# Antibody mutations against a bacterial single-stranded DNA-binding protein

Target, the SSB domain of *Staphylococcus aureus* single-stranded DNA-binding protein: MLNRTILVGRLTRDPELRTTQSGVNVASFTLAVNRTFTNAQGEREADFINIIVFKKQAENVNKYLSKGSLAGVDGRLQTRNYENKEGQRVYVTEVVADSIQFLE

Starting antibody Fv: VH: QVQLVQSGAEVKKPGASVKVSCKGSGYTFTDSRIHWVRQAPGQRLEWIGEIYPKKAAPYYNQKFKGRVTLTVDISASTAYMELSSLRSEDTAVYYCARLRFDLDTGVLKSVWGQGTLVTVSS VL: DVVMTQSPLSLPVTPGEPASISCRSSQSRSPIFAALLLNWYLQKPGQSPQLLIYGGSNRASGVPDRFSGSGSGTDFTLKISRVEAEDVGVYYCMQKLLLTLTFGQGTKVEIK

Here is the predicted structure of the unmutated complex.
Amino acid sequence: MLNRTILVGRLTRDPELRTTQSGVNVASFTLAVNRTFTNAQGEREADFINIIVFKKQAENVNKYLSKGSLAGVDGRLQTRNYENKEGQRVYVTEVVADSIQFLE
Amino acid sequence: QVQLVQSGAEVKKPGASVKVSCKGSGYTFTDSRIHWVRQAPGQRLEWIGEIYPKKAAPYYNQKFKGRVTLTVDISASTAYMELSSLRSEDTAVYYCARLRFDLDTGVLKSVWGQGTLVTVSS
Amino acid sequence: DVVMTQSPLSLPVTPGEPASISCRSSQSRSPIFAALLLNWYLQKPGQSPQLLIYGGSNRASGVPDRFSGSGSGTDFTLKISRVEAEDVGVYYCMQKLLLTLTFGQGTKVEIK
């Protein structure tokens, strides 16, 4: 089945880098992606998309991207869920990047 | 107002080293990458590398294999570029530059230092 | 290695007339993002370079609307709709590939 997501946007803050229990580096950040249209007030709103990057690219993202950086993301949507402290099922949708382009 | 001020001109002999400073003011020094670019007389701009002060993470143009070192002194809001084993072809004006996307205004801002002439002659 | 080739290298102009500068990249690594990798700089006589256009077509802060950028793939263009005397200097295209920034040779714009 087909699952492809291509985004261009700016980081809302510096990426976070962590290591999984199995020793895999993971970088995460939120990409602000402007919509192609304006709302009734003439404002251009953004979508805030969570991005996850693994392994070698995670290290590069952590070193070379920062708040306000322009990045291209080519990856796939992935969903996951967990139970929060109040016992509620929380659903998260993320883009798992296959490729990150550093556009600045 | 954002400003980058560089150290003065230098004259060096072949084989020596030079260290150029770039002092930033009017912004939070740790929030922006500093790029280093040089321009030999009559030649194009040539990128040397970049450093992100917050993470002390330099990235270098491969052409300068082991000859360039980029560092920062956060307490002095100053970036440094050191080039060793100088040759006559290293004679150039050396610039530091800050690129920062302003999330409030939605535009990319660019500030360059005034340039530092390094002359390598015997 | 990436090579950025500009044309023309020298461009004498008459104030009030349009001008156009071409830039070609020897490589296009990500065709989807290719235009977004291209910036234009102006270095006026005796000054440090200044950013004119970023991401192919976006004007930097304070840049007049007579400057416009376009292009895709490996071919890019900077246009000045009506040249003014203050526009003299050397124009550089720049592309970022593999974390490395590469500048073109420059196009010297001067008044006839």
């Amino acid at each position: 089945m087909l699952n492809r997501t291509i985004l261009v946007g700016r980081l809302t803050r510096d990426p976070e880098l962590r290591t999984t229990q199995s020793g895999v580096n993971v970088a995460s950040f939120t990409l602000a992606v402007n919509r192609t249209f304006t709302n009734a007030q003439g404002e251009r709103e953004a979508d805030f998309i969570n991005i996850i990057v693994f392994k070698k690219q995670a290290e590069n993202v952590n070193k070379y991207l920062s708040k306000g950086s322009l990045a291209g993301v080519d990856g796939r949507l992935q969903t996951r869920n967990y139970e929060n402290k109040e016992g509620q099922r929380v659903y998260v949708t993320e883009v798992v990047a296959d490729s990150i382009q550093f556009l600045e | 107002q954002v400003q980058l001020v560089q150290s003065g001109a230098e004259v060096k002999k072949p084989g020596a080293s030079v260290k150029v400073s770039c002092k930033g003011s009017g912004y939070t020094f740790t929030d922006s990458r500093i790029h280093w670019v040089r321009q030999a007389p009559g030649q194009r701009l040539e990128w040397i590398g970049e450093i992100y002060p917050k993470k002390a993470a330099p990235y270098y143009n491969q052409k300068f294999k082991g000859r360039v070192t980029l560092t920062v002194d956060i307490s002095a809001s100053t970036a440094y570029m050191e080039l060793s084993s100088l040759r006559s072809e290293d004679t150039a004006v050396y610039y530091c530059a800050r690129l920062r996307f302003d999330l409030d205004t939605g535009v990319l801002k660019s500030v360059w230092g005034q340039g530092t002439l390094v002359t390598v002659s015997s | 290695d990436v090579v950025m080739t500009q044309s023309p290298l020298s461009l004498p102009v008459t104030p009030g007339e349009p001008a156009s500068i071409s830039c070609r990249s020897s490589q296009s690594r990500s065709p989807i993002f290719a235009a977004l990798l291209l910036n234009w700089y102006l270095q006026k006589p005796g000054q440090s370079p200044q950013l004119l256009i970023y991401g192919g077509s976006n004007r930097a802060s304070g840049v007049p609307d007579r400057f416009s950028g376009s292009g895709s793939g490996t071919d890019f263009t900077l246009k000045i709709s009506r040249v003014e005397a203050e526009d003299v200097g050397v124009y550089y295209c720049m592309q970022k590939l593999l974390l490395t920034l590469t500048f073109g040779q420059g196009t010297k714009v001067e008044i006839k």

The site spans a helix and loop around target residues N62 to K67, a strand surface including I6, V8, R10 and L70, and the terminal stretch from Q101 to E104. Antibody residues carry H: (heavy) or L: (light), target residues have no prefix, and numbering is sequential along each chain.

All structures and binding outcomes here come from computation, not experiment. Each step mutates the reference, the best design so far, and its mutations are dropped unless stated otherwise.

## Step 1: Y to N at position H:52

Problem: What happens when a small amide replaces this ring?

Solution: Predicted binding is reduced. H:Y52 hydrogen-bonds to D14 and rests against D14 and S66. Losing that support may be the cause, but the variant cannot be placed reliably.

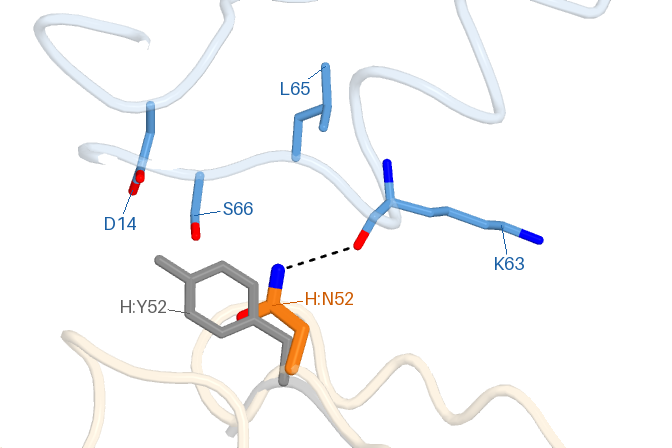
Y to N at position H:52 near D14 and S66, with the old side chain gray, the new orange and target residues blue. Only one of the repeated predictions is pictured each time, with dashes for its possible hydrogen bonds; the text follows the consensus of the predictions, so the two can differ.

## Step 2: A to P at position H:57, S to T at L:30, L to I at L:99

Problem: How does this trio compare with the reference?

Solution: It scores about level. L:T30 keeps the hydrogen bond to Q101, while H:P57 leaves K63 and L:I99 holds Y64 but not F102. The antibody shifts, and new contacts, including H:R33 with E104, may compensate.

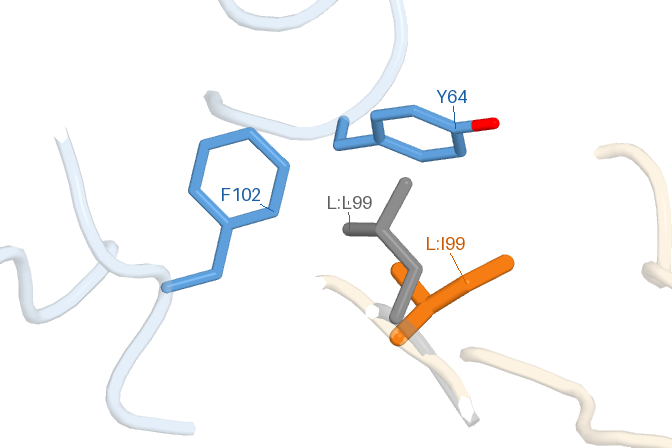
L to I at position L:99, beside Y64 and F102.

## Step 3: F to E at position H:101, F to Q at L:33

Problem: What follows when two phenylalanines turn polar?

Solution: A weaker binder is expected. H:F101 lies against R10 and G68, and L:F33 covers I6, V8, G72, Q101 and L103. Polar replacements probably suit these largely nonpolar contacts poorly, though no dependable pose shows this.

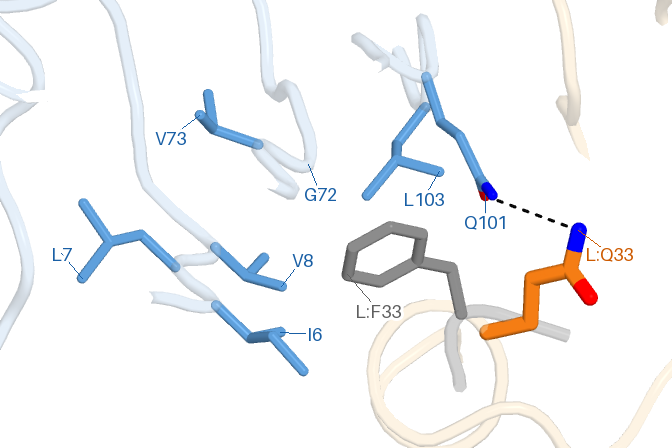
F to Q at position L:33, among I6, V8, G72 and L103.

## Step 4: F to Y at position H:101, L to Q at L:98

Problem: What do an added hydroxyl and amide bring?

Solution: Predicted binding is greatly improved, and both mutations enter the reference. H:Y101 trades packing at R10 and G68 for L70, and its backbone hydrogen-bonds to R10 and E104. Where leucine has no lasting contact, L:Q98 bonds to the I100 backbone and, through its own backbone, to Q101. Either mutation could supply the gain.

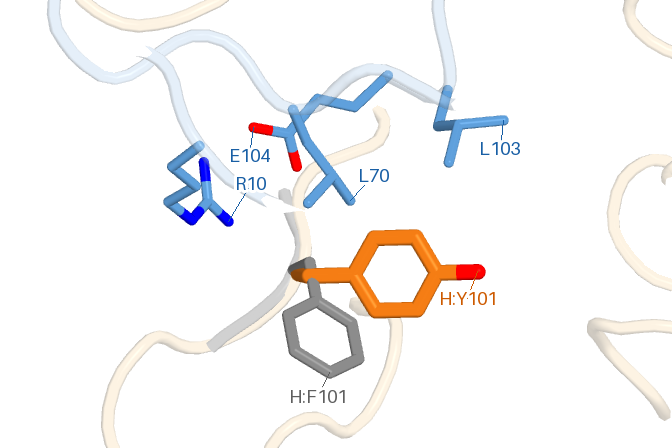
F to Y at position H:101 near R10, L70 and E104, with the old binder overlaid on the new pose.

## Step 5: A to Y at position H:57

Problem: How does a large ring fare here?

Solution: Predicted binding is essentially unchanged. Tyrosine adds K63 to alanine's contact with Y64, but H:Y52 loses packing against Y64 and S66, suggesting an even trade.

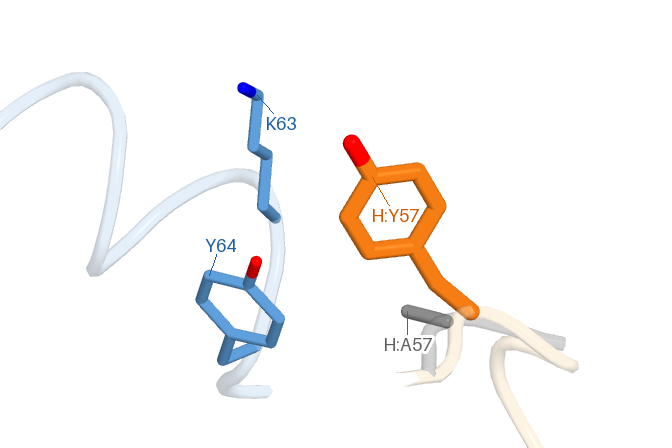
A to Y at position H:57, beside K63 and Y64.

## Step 6: Y to N at position H:52, L to F at H:99, L to A at L:37

Problem: How does asparagine fare in this company?

Solution: The variant scores above the reference and replaces it. H:N52 gives up the ring's packing along Y64 to S66, still hydrogen-bonds to S66 and adds a bond to the Y64 backbone. H:99 still only grazes E104, while L:A37 releases Q101 and L103. H:H35 gains a bond to the E104 backbone. No mutation is isolated, but the contrast with step 1 suggests that context matters.

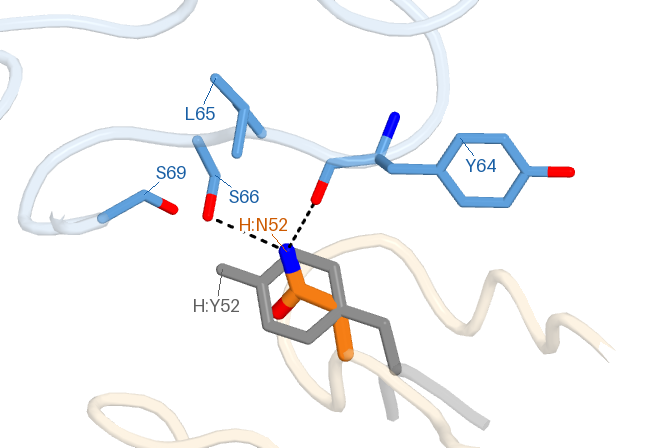
Y to N at position H:52, near Y64, L65 and S66.

## Step 7: R to N at position H:33, P to M at H:58

Problem: What comes of removing a charge and a proline?

Solution: Predicted binding holds steady. H:N33 lacks arginine's hydrogen bond to the Y64 backbone, and H:58 only brushes Y64 either way. A new salt bridge from H:K54 to D14 may offset the loss.

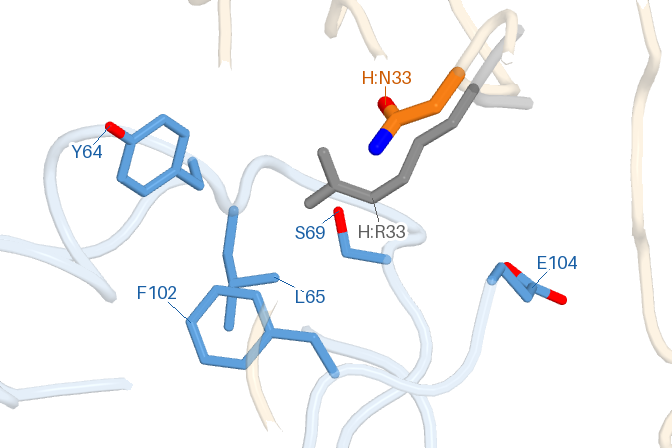
R to N at position H:33, near Y64 and E104.

## Step 8: N to H at position H:52, D to T at H:104, Q to L at L:98

Problem: Where does this combination rank?

Solution: It scores below the reference. H:H52 loses the hydrogen bonds to Y64 and S66, H:T104 the salt bridge to R44, and L:L98 the bond to I100, although it now meets F102. Any of these polar losses could be responsible.

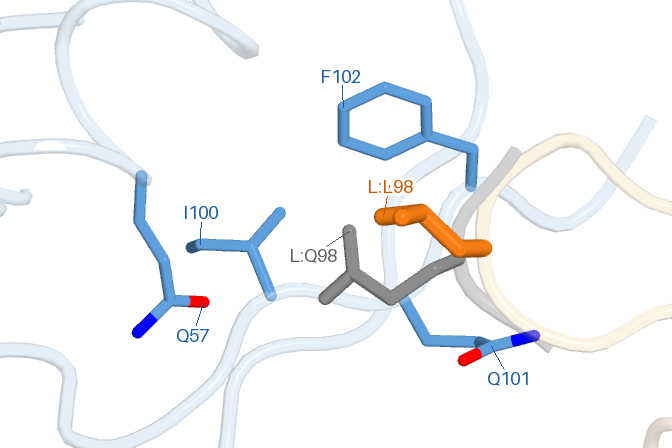
Q to L at position L:98, beside I100, Q101 and F102.

## Step 9: A to Y at position H:57, L to K at L:99

Problem: What happens when lysine accompanies the tyrosine of step 5?

Solution: Binding is far less likely, by the model, and no trustworthy pose emerges. In the reference, H:A57 touches K63 and Y64, and L:L99 nestles against N60, Y64 and F102. Since an earlier reference tolerates the tyrosine, a charge among aromatic rings is the likelier cause.

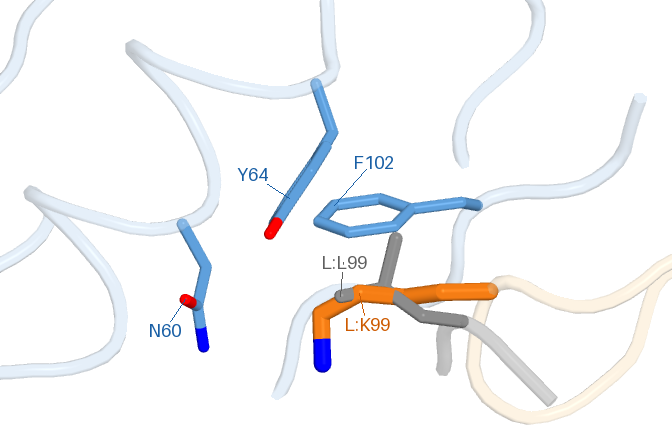
L to K at position L:99, near N60, Y64 and F102.

## Step 10: R to V at position H:33, R to H at H:100

Problem: What is the effect of replacing two arginines?

Solution: Predicted binding is about the same. H:V33 drops the bond to the Y64 backbone. H:H100 gives up packing against R10 but also removes a close pairing of positive charges, so the effects may cancel.

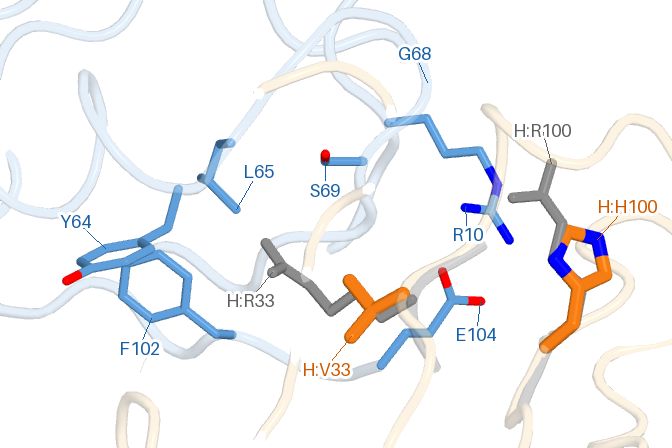
R to V at position H:33 and R to H at H:100, with R10, Y64 and E104.

## Step 11: N to D at position H:52, Y to E at H:101

Problem: How does the site receive two acids?

Solution: Predicted binding is much weaker. H:D52 loses the hydrogen bonds to Y64 and S66; unlike asparagine, charged aspartate cannot donate one to a backbone carbonyl. H:E101 retains its backbone bonds but leaves L70. Each may contribute.

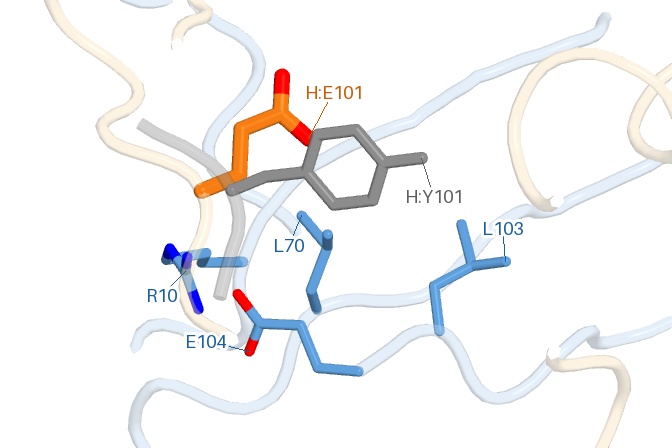
Y to E at position H:101, near R10, L70 and E104.

## Step 12: K to L at position H:55, Q to I at L:98

Problem: What do two nonpolar replacements do?

Solution: The variant scores far below the reference. H:L55 touches K63 instead of S66 and loses the bond to the N62 backbone. L:I98 loses the bonds to I100 and Q101. The antibody moves, plausibly for lack of these polar anchors.

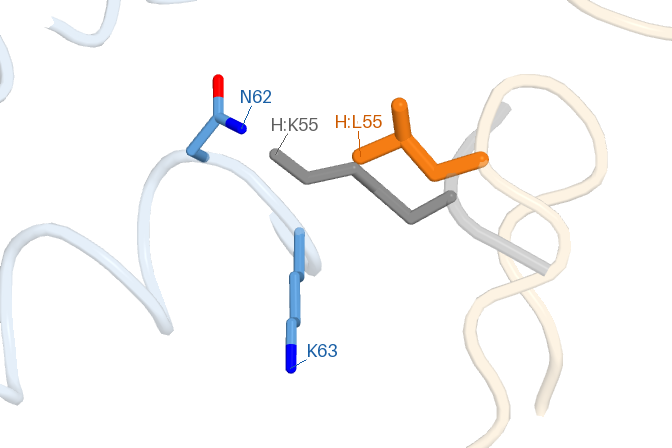
K to L at position H:55 near N62 and K63, with the old binder overlaid on the new pose.

## Step 13: Q to L at position L:98

Problem: What does leucine do here on its own?

Solution: A much weaker binder is expected. The bonds to I100 and Q101 give way to a backbone-to-backbone bond with F102, and the antibody repositions. Glutamine's amide probably helps align it along this strand, which leucine's side chain cannot do by hydrogen bonding.

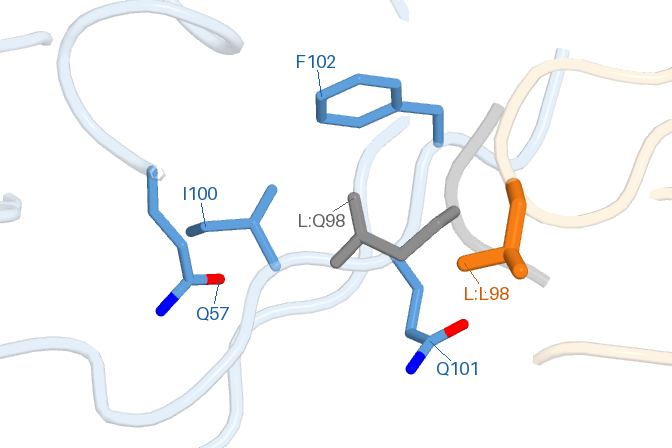
Q to L at position L:98, with Q57, I100, Q101 and F102.

## Step 14: N to V at position H:52

Problem: How does valine compare with the amide?

Solution: The two score about equally. Packing against Y64 replaces the hydrogen bonds to Y64 and S66. This position seems to accept either kind of contact, whereas histidine and aspartate make little of either.

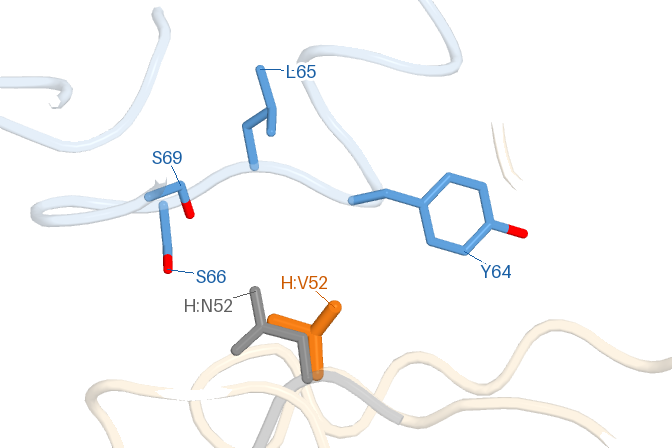
N to V at position H:52, beside Y64 and S66.

## Step 15: R to H at position H:100

Problem: What does this half of step 10 do alone?

Solution: Predicted binding is sharply reduced. Histidine loses touch with R10, the pose changes, and H:H35 and H:N52 lose their hydrogen bonds. Arginine may steady the interface despite the like charge, but step 10 suggests that the need for it depends on H:33.

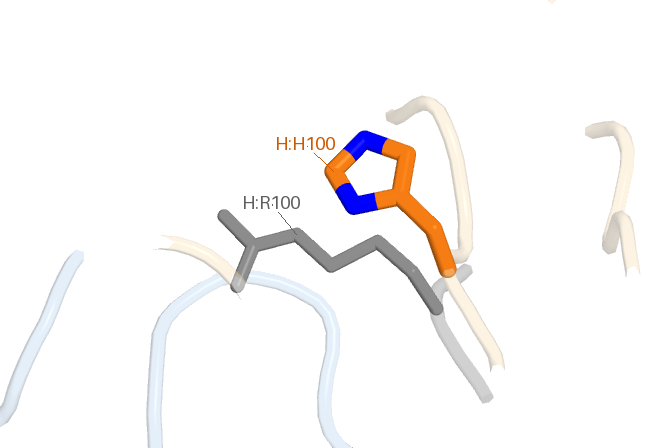
R to H at position H:100, with the old binder overlaid on the new pose.

## Step 16: R to V at position H:33

Problem: What does the other half do alone?

Solution: Predicted binding is slightly stronger, and valine joins the reference. The bond to the Y64 backbone goes, and valine only skims E104. The benefit may be indirect, as H:H35 now presses against E104 and H:R100 forms a salt bridge with it.

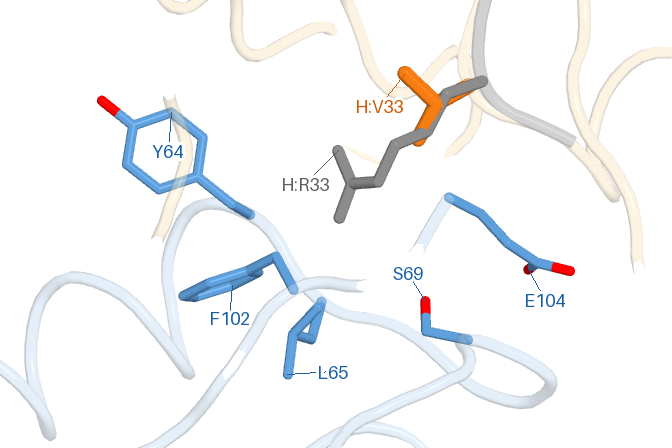
R to V at position H:33, near Y64 and E104.

## Step 17: K to I at position L:96

Problem: How does a branched hydrocarbon compare with lysine?

Solution: By the model, it is less likely to bind. Lysine lies against F102 and makes hydrogen bonds with Q101 and the E104 backbone. Isoleucine offers only packing against L103 and E104, apparently a poor exchange, and the H:R100 salt bridge also disappears.

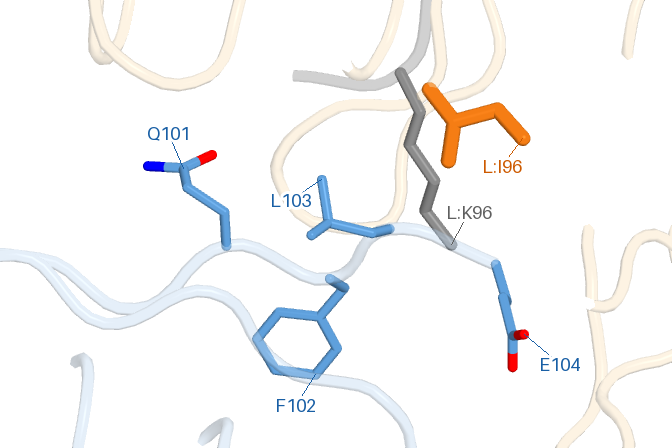
K to I at position L:96, along Q101 to E104.

## Step 18: A to L at position L:37, K to R at L:96, L to G at L:97

Problem: Where do these light-chain mutations land?

Solution: Predicted binding is roughly unchanged. L:R96 keeps the F102 packing and bonds to the F102 and E104 backbones, probably filling lysine's role. L:L37 reaches Q101, and L:97 remains marginal to the interface.

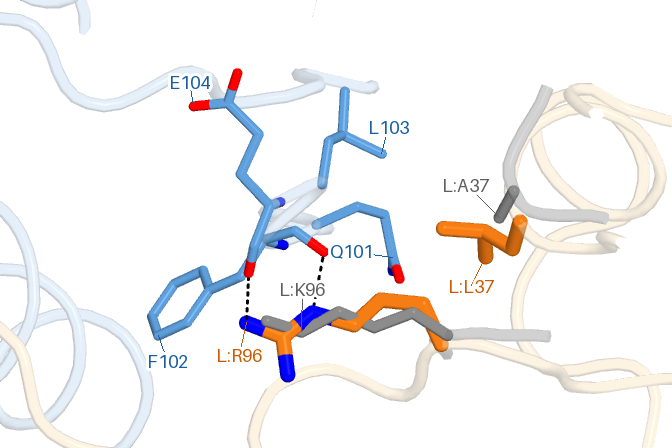
K to R at position L:96 and A to L at L:37, along Q101 to E104.

## Step 19: H to Y at position H:35, K to Y at H:55, Y to W at H:101

Problem: What does extra aromatic bulk do?

Solution: Predicted binding is weaker. H:Y35 and H:W101 preserve the earlier contacts, while H:Y55 swaps the N62 bond for bonds to D14 and the L65 backbone. Nearby, H:N52 loses its bond to S66 and H:K54 its bond to K67. These mixed changes do not clearly explain the drop.

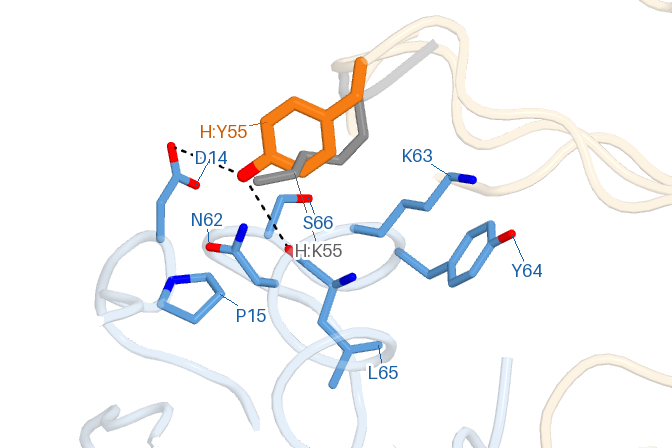
K to Y at position H:55, near D14, N62, L65 and S66.

## The final design

The best design overall comes from step 16: VH: QVQLVQSGAEVKKPGASVKVSCKGSGYTFTDSVIHWVRQAPGQRLEWIGEINPKKAAPYYNQKFKGRVTLTVDISASTAYMELSSLRSEDTAVYYCARFRYDLDTGVLKSVWGQGTLVTVSS VL: DVVMTQSPLSLPVTPGEPASISCRSSQSRSPIFAALALNWYLQKPGQSPQLLIYGGSNRASGVPDRFSGSGSGTDFTLKISRVEAEDVGVYYCMQKLQLTLTFGQGTKVEIK

It scores far above the start and carries H:V33, H:N52, H:F99, H:Y101, L:A37 and L:Q98.

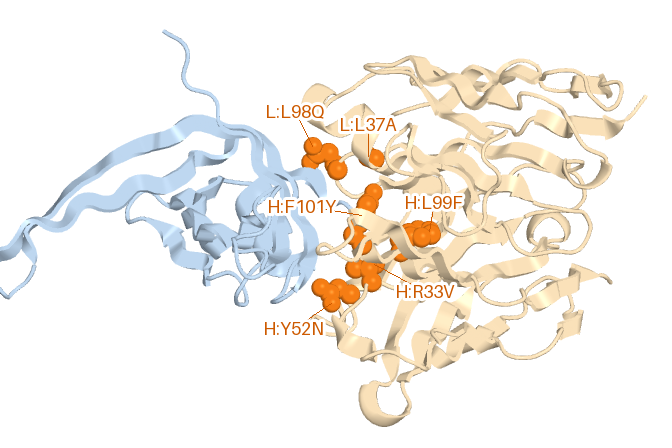
The final complex, with the target pale blue, the binder pale orange and side chains that differ from the start as orange spheres.

## What this target wants

Along I100 to E104, the predictions favor hydrogen-bonding partners for the target backbone. Glutamine at L:98 has the clearest support, although its bond to I100 is not evident in the final model. Lysine at L:96, or probably arginine, and H:H35 engage the end of this stretch.

Nonpolar contacts complete the modelled interface: L:F33, L:I32 and L:L36 cover the patch around I6 and V8, L:L99 meets Y64 and F102, and the H:Y101 ring rests on L70. Near the helix, the predictions favor keeping H:K55 and accept asparagine or valine at H:52. They slightly prefer valine to arginine at H:33.

The predictions argue against aliphatic residues at L:96 or L:98, and against histidine at H:100 while H:R33 remains. Charge at L:99, acids at H:52 or H:101, and a polar residue at L:33 also look unfavorable, though that evidence comes only from combined mutations.